Biochemist: The target is a DUF192 domain-containing protein from Actinomycetes, possibly just one domain of it.

Target sequence: MPTWPEGPAVLRTEHGDRLELRIATAFRTRSRGLLGLDAPPPGALLLTPASGIHTFGMRFPLDVAYLSRDLRVLAVHTVAPNRLGRPRLRARHVLEAGAGTFAPLGLVRGVRVAVEL

Starting minibinder: SEEERMRRLAREALERARRARREGRDDPAGQMSDESLEILERIADGSLSVAGDPSLAHGVEQFEHVNRQYE

In silico complex, binder last:
Amino acid sequence: MPTWPEGPAVLRTEHGDRLELRIATAFRTRSRGLLGLDAPPPGALLLTPASGIHTFGMRFPLDVAYLSRDLRVLAVHTVAPNRLGRPRLRARHVLEAGAGTFAPLGLVRGVRVAVEL
Amino acid sequence: SEEERMRRLAREALERARRARREGRDDPAGQMSDESLEILERIADGSLSVAGDPSLAHGVEQFEHVNRQYE
């Protein structure tokens, strides 16, 4: 399974689009996710390893993509605040962003992404 | 144990959410989705472990903090 350092990165789609990324590998940062923000961040947060999510305390809805070990999108949803999200057996990474972020990038089931440091 | 603690927290969260939904409350407990309730039910009955999933474990704990704001 791919591993990356905690911190900033870039997400690339297979269509060549780029999105600012932050990688959360530490237990505390994975637990917190995007909690505490008043508004959606300009990019996305990659939680790894991860397979479930929660949005309790969020102030805005999220786009959530569940990713396979090899960074293929298994599912993508928009999730309201104050929800739990079902863990997925094949998910090894979770990608979070403000709602409306993933559709323009063509992030749908089956699409592959890449992480660039 | 931590497993027992998580099951207890999930049961308490379920009872709060079910009551709030029956009462038609506009707070996070009253707005709990059917999917979120099912996840809590599986944690409470032990069929879903939150071990190795810090987001889910944190979510169960965070539920109480969020709902305290709506006394």

Structural biologist: The structures and binding changes we discuss are all computed, and none is confirmed by measurement.

Biochemist: Take F63V. The binder's Phe63, in helix 3, rests against the target's Phe56. What is predicted to happen to binding?

Structural biologist: It increases, so this variant becomes the current lead. Val63 still meets the target's Phe56, suggesting a small hydrophobic group suffices. The binder's Leu56 gains contact with target Leu84, while its His58 and Gln62 lose some packing.

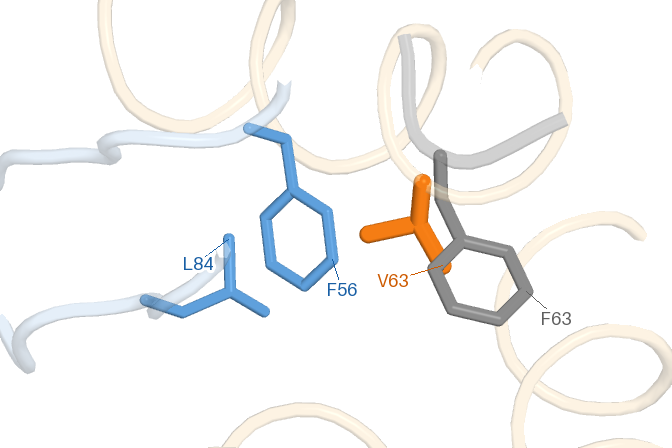
F63V near target Phe56 and Leu84, with the old side chain gray, the new one orange and target residues blue. These views use one predicted model apiece and draw its polar contacts as dashes; the text goes by what most predictions agree on, which may be fewer bonds.

Biochemist: The binder's Arg42, in helix 2, has no stable contact with the target. Would R42A give a better predicted binder?

Structural biologist: No, an equivalent one, so Arg42 stays. Alanine makes no lasting contact either, and the position seems to contribute little.

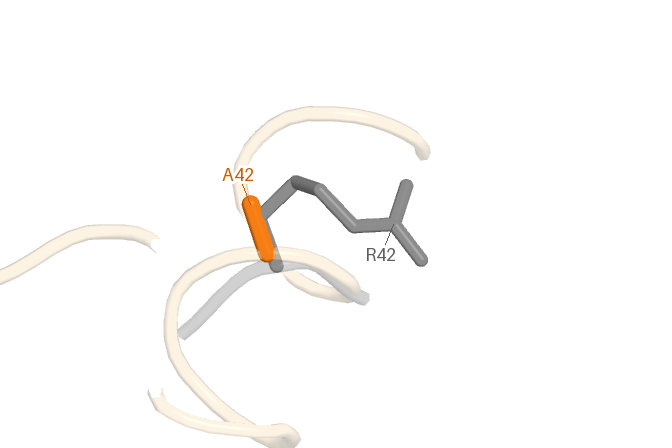
R42A, with no target residue near enough to draw.

Biochemist: Glu35, also in helix 2, only grazes target Leu84, Gly85 and Arg86. Is E35L modelled as stronger or weaker than the current lead?

Structural biologist: Much weaker, with no reliable docking arrangement. Such light contacts don't explain that, though an acid may suit this arginine-rich target loop better than leucine does.

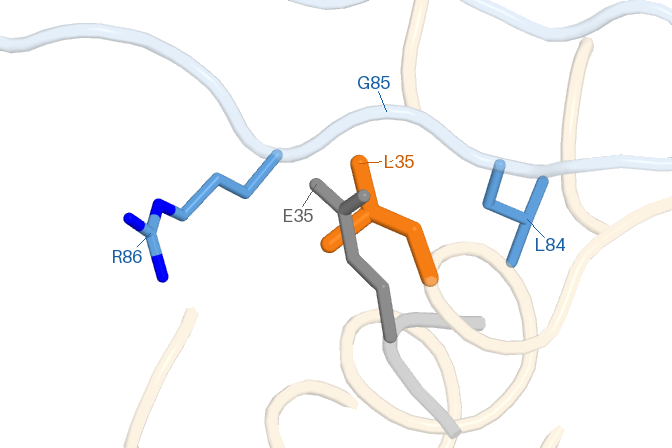
E35L laid onto the earlier pose, beside target Leu84, Gly85 and Arg86.

Biochemist: In the binder's loops, Ser33 touches target Arg83, and Asp53 hydrogen-bonds to target Ser51 and the Gly52 backbone. Is S33P+D53N expected to outperform the current lead?

Structural biologist: No, they perform alike, and neither mutation is kept. Pro33 still touches Arg83, while Asn53 keeps the Ser51 bond and simply leans on Gly52. The acid's charge looks dispensable, unless the two changes offset each other.

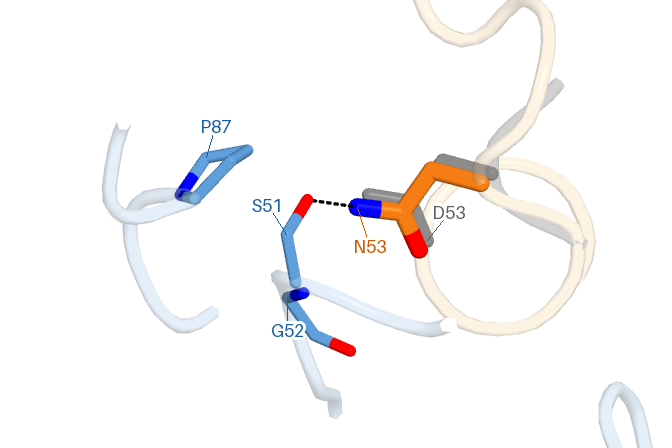
D53N beside target Ser51, Gly52 and Pro87.

Biochemist: The binder's Leu56, in helix 3, nestles against target Leu84 and Pro87. Does L56K send predicted binding up, down or flat?

Structural biologist: Far down, and the binder has no trustworthy placement. Lysine probably fails to replace leucine's hydrophobic packing, and it brings positive charge toward an already basic surface.

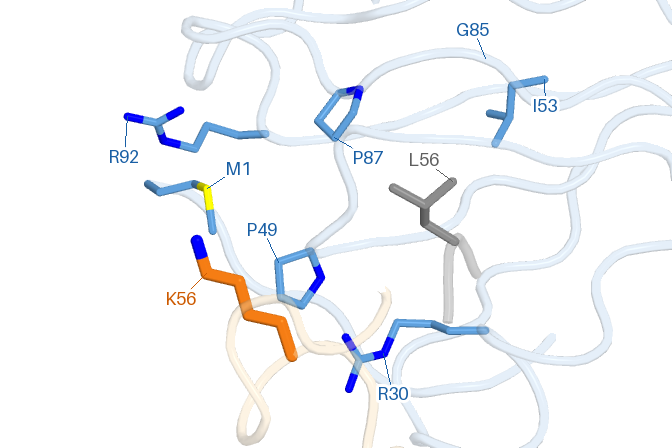
L56K overlaid on the earlier pose, among target Met1, Arg30, Pro49, Ile53, Gly85, Pro87 and Arg92.

Biochemist: Gln62, further along helix 3, lies against target Leu35 and His54. What does Q62Y do to modelled binding?

Structural biologist: Binding decreases. Tyr62 reaches target Leu35, Phe56 and Gly57 but leaves His54. The binder's Pro28 also loses target Asn82, and its Val66 loses Phe56, so the ring may be displacing useful contacts.

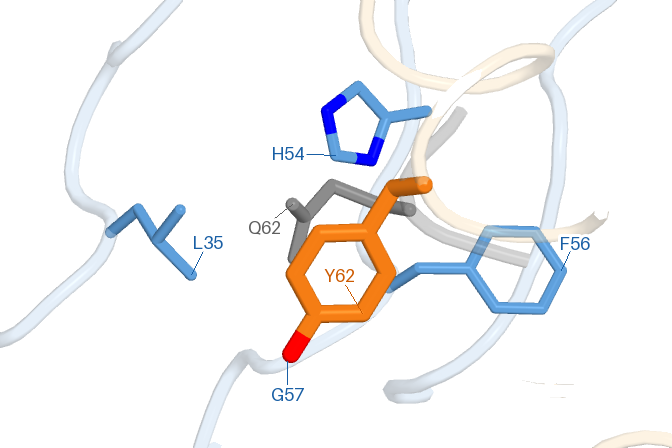
Q62Y with target Leu35, His54, Phe56 and Gly57.

Biochemist: Back to the binder's Leu56, on target Leu84 and Pro87. Would L56A make a better binder in the predictions?

Structural biologist: No, a far worse one, without a dependable pose. Alanine adds no charge, so together with lysine it suggests that losing leucine's hydrophobic bulk is what hurts.

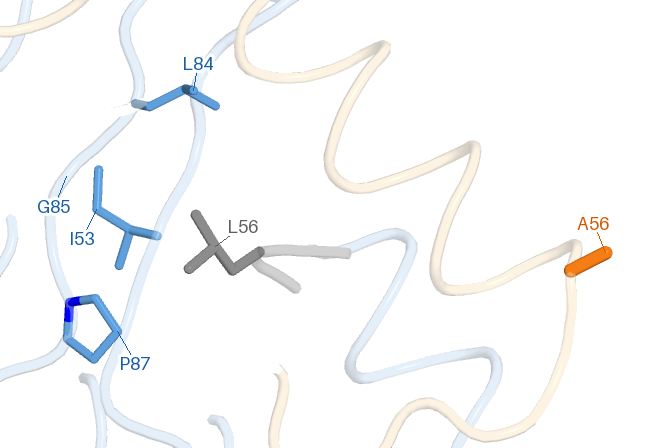
L56A superimposed on the earlier pose, near target Ile53, Leu84, Gly85 and Pro87.

Biochemist: Ile39, in the binder's helix 2, covers target Leu84, Gly85 and Arg86. Is I39M predicted to be stronger or weaker?

Structural biologist: Weaker. Met39 keeps those contacts and adds target Pro87, while the binder's Leu56 loses Leu84. Longer reach doesn't help, perhaps because a flexible chain fits less snugly than a branched one.

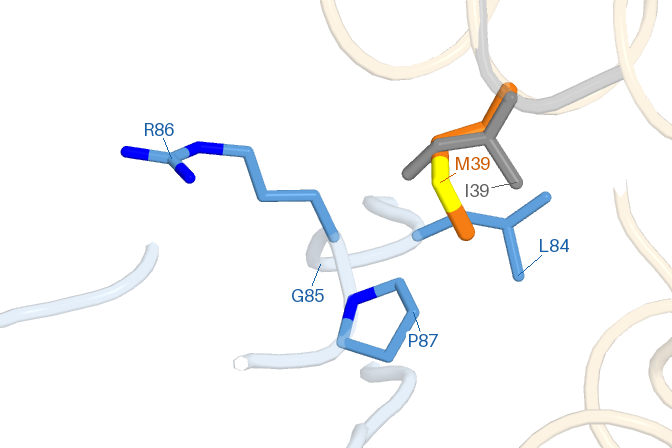
I39M against target Leu84, Gly85, Arg86 and Pro87.

Biochemist: Ser36, in the same helix, hydrogen-bonds to the backbone of target Leu84. Does S36F beat the current lead in the modelling?

Structural biologist: No, it underperforms badly, and no convincing complex emerges. Phenylalanine's side chain cannot make that bond and is probably too large for a spot so near the target's backbone.

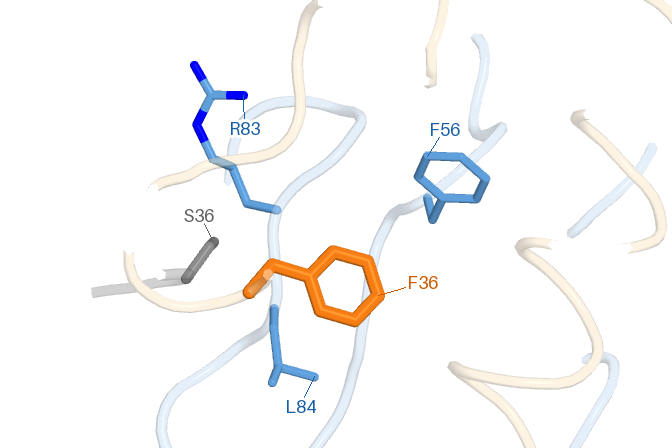
S36F near target Phe56, Arg83 and Leu84.

Biochemist: Now I39V, again where the binder's isoleucine covers target Leu84 through Arg86. Is computed binding up, down or flat?

Structural biologist: Up, making this the current lead. Val39 retains target Leu84 and Arg86, and the binder's Glu35 now meets Arg86 and hydrogen-bonds to its backbone. The shorter branched side chain may let the helix settle closer. The binder's Leu56 loses Leu84 here too, so that loss alone can't explain methionine's result.

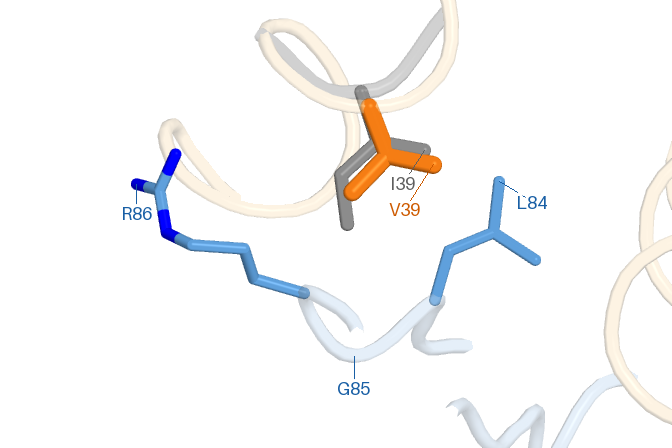
I39V alongside target Leu84, Gly85 and Arg86.

Biochemist: Ser55, in helix 3, only brushes target Arg30, Ser31, Leu47 and Gly52 through His54. With S55Q, what is binding expected to do?

Structural biologist: It increases, and this becomes the current lead. Gln55 hydrogen-bonds to the backbones of target Arg30, Ser31 and His54 and packs against Leu47, Gly52 and Ile53. Its amide apparently reaches partners that serine cannot hold. The binder's Asp53 gives up both hydrogen bonds, but its Glu35 gains a salt bridge to target Arg86 and its His58 regains packing on His54.

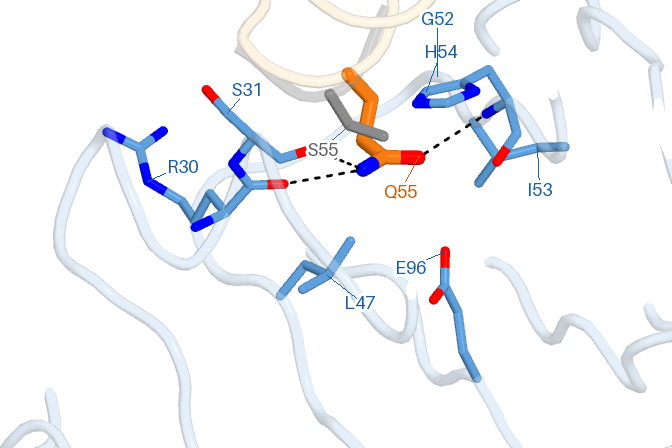
S55Q among target Arg30, Ser31, Leu47, Gly52, Ile53, His54 and Glu96.

Biochemist: In this lead, Ser36 still bonds to the backbone of target Leu84. Would S36F give a better predicted binder here?

Structural biologist: No, a much worse one, again with no credible placement. The improvements elsewhere don't seem to relax the need for a small hydrogen-bonding residue.

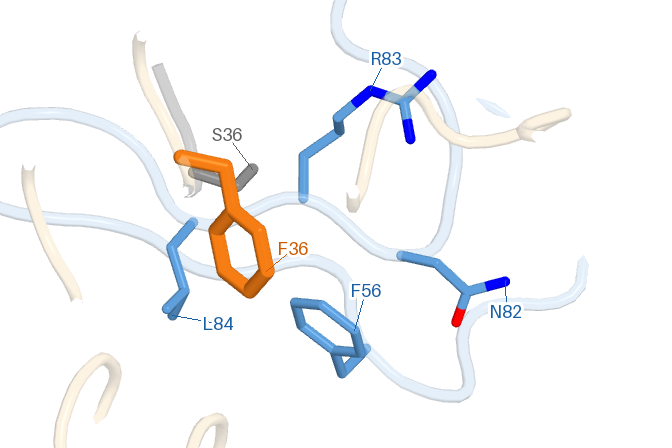
S36F laid onto the earlier pose, by target Phe56, Asn82, Arg83 and Leu84.

Biochemist: The binder's loop residue Leu48 sits on target Pro87, and its Gln62 on target Leu35 and His54. Is L48R+Q62M modelled as stronger or weaker?

Structural biologist: Far weaker, and its pose is unresolved. Arginine replaces a hydrophobic contact with charge near the target's arginines, while methionine removes a polar amide. Either could be responsible, since neither appears alone.

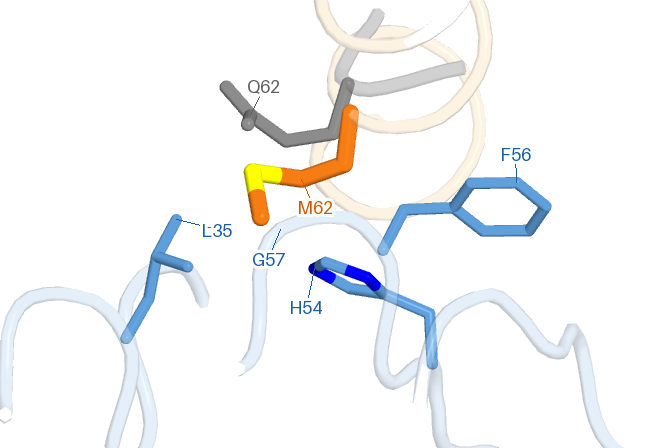
Q62M overlaid on the earlier pose, near target Leu35, His54, Phe56 and Gly57.

Biochemist: The binder's Val39 touches target Leu84 and Arg86. Is V39N predicted to outperform the current lead?

Structural biologist: No, it underperforms. Asn39 keeps both contacts and adds a hydrogen bond to the Leu84 backbone, and the binder's Leu56 regains Leu84. But the binder's Glu35 loses its packing, hydrogen bond and salt bridge with target Arg86. A compact nonpolar residue seems to support that neighbor better.

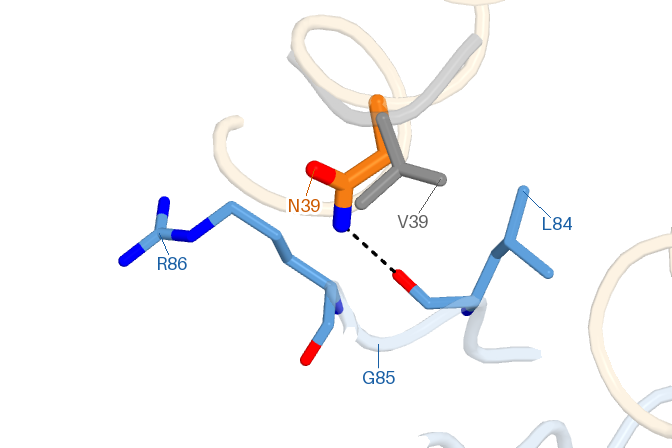
V39N next to target Leu84, Gly85 and Arg86.

Biochemist: The binder's Ser33 touches target Arg83, and Pro54, at the start of helix 3, meets target Phe27, Arg30 and Ser31. For S33N+P54A, is the prediction up, down or flat?

Structural biologist: Up, and both mutations enter the current lead. Asn33 and Ala54 keep the same partners, so the contacts don't explain the gain, and neither mutation can be credited separately.

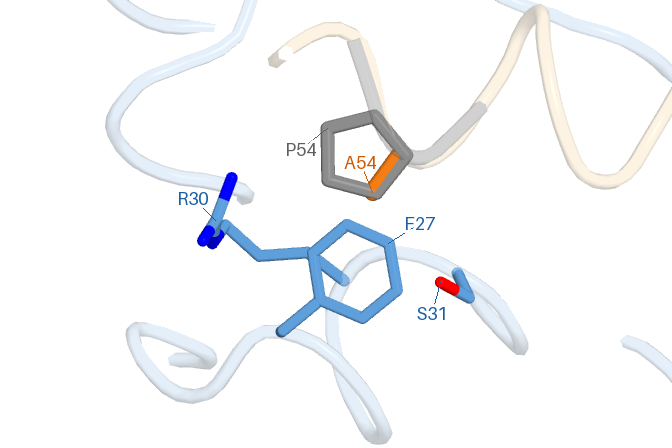
P54A facing target Phe27, Arg30 and Ser31.

Biochemist: Pro28, in a binder loop, rests on target Asn82. What happens to computed binding with P28K?

Structural biologist: It decreases sharply. Lys28 finds no lasting partner and the pose shifts, with the binder's Gln62 losing target Leu35 and its Val66 losing Phe56. Proline's rigidity may hold the loop in a shape that positions the rest of the interface.

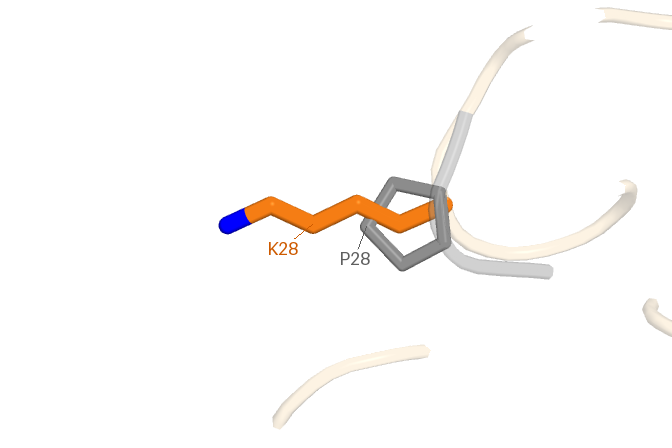
P28K, with the old binder laid onto the new pose and no target residue near enough to draw.

Biochemist: The binder's Gln55 bonds to the backbones of target Arg30, Ser31 and His54 and touches Leu47 and Ile53. Would Q55M be a better binder by prediction?

Structural biologist: No, a far worse one, with no reliable docked structure. Methionine has similar reach but no amide, while serine is polar but short. The site appears to need both length and hydrogen bonding.

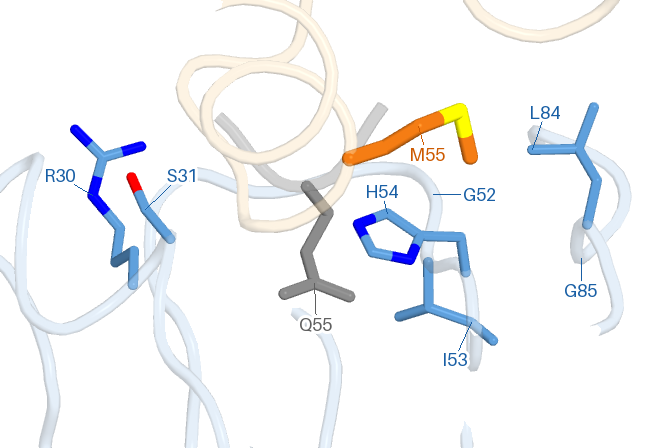
Q55M near target Arg30, Ser31, Gly52, Ile53, His54, Leu84 and Gly85.

Biochemist: The binder's Glu35 now packs against target Gly85 and Arg86, bonds to the Arg86 backbone and forms a salt bridge with Arg88. Is E35L expected to be stronger or weaker in this setting?

Structural biologist: Much weaker. Leucine retains only packing against Arg86, losing the hydrogen bond and salt bridge. Since it also fares badly when glutamate is barely engaged, the negative charge itself may matter.

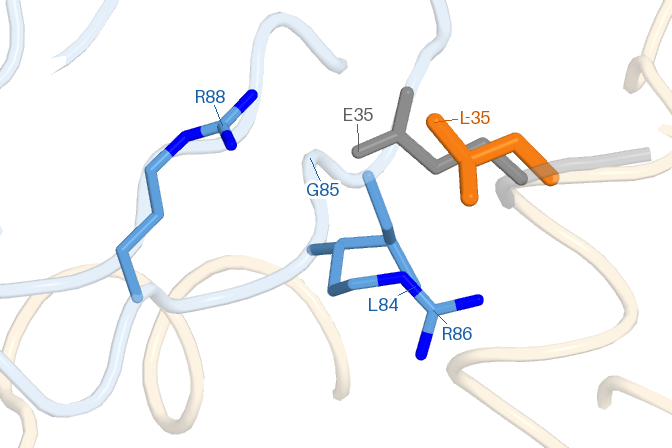
E35L beside target Leu84, Gly85, Arg86 and Arg88.

Biochemist: Which design comes out best overall?

Structural biologist: The one carrying S33N+I39V+P54A+S55Q+F63V. It is predicted to bind far better than the start, and its interface is modelled with confidence.

Final sequence: SEEERMRRLAREALERARRARREGRDDPAGQMNDESLEVLERIADGSLSVAGDAQLAHGVEQVEHVNRQYE

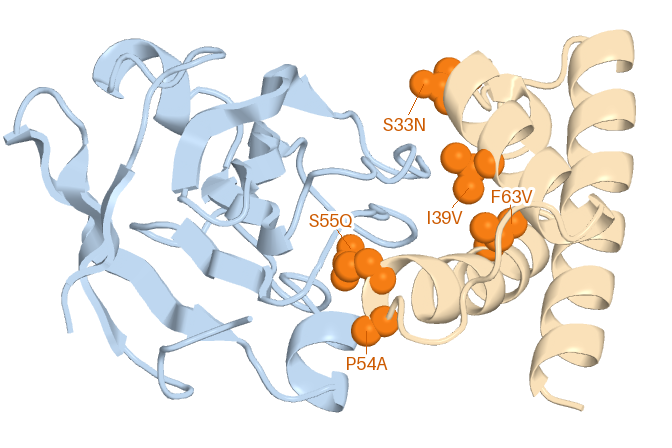
The whole final complex, with the target pale blue, the binder pale orange and side chains that differ from the start as orange spheres.

Biochemist: So what does this target want from a binder?

Structural biologist: Along the target loop from Asn82 to Arg88, the predictions favor a binder with proline at 28, an acid at 35, a small hydrogen-bonding residue at 36 and a compact branched hydrophobe at 39. In helix 3, they favor Gln55 bonding to the target's backbone, Leu56 against target Pro87, glutamine over tyrosine at 62, and valine at 63 against target Phe56. Asn33 and Ala54 are supported only as a pair, while Arg42 looks replaceable.

They argue against bulk at binder position 36, methionine or asparagine at 39, lysine at 28 or 56, trimming Leu56, and exchanging Glu35 or Gln55 for a hydrophobe. Extra contacts from one side chain can accompany weaker predicted binding when its neighbors lose theirs.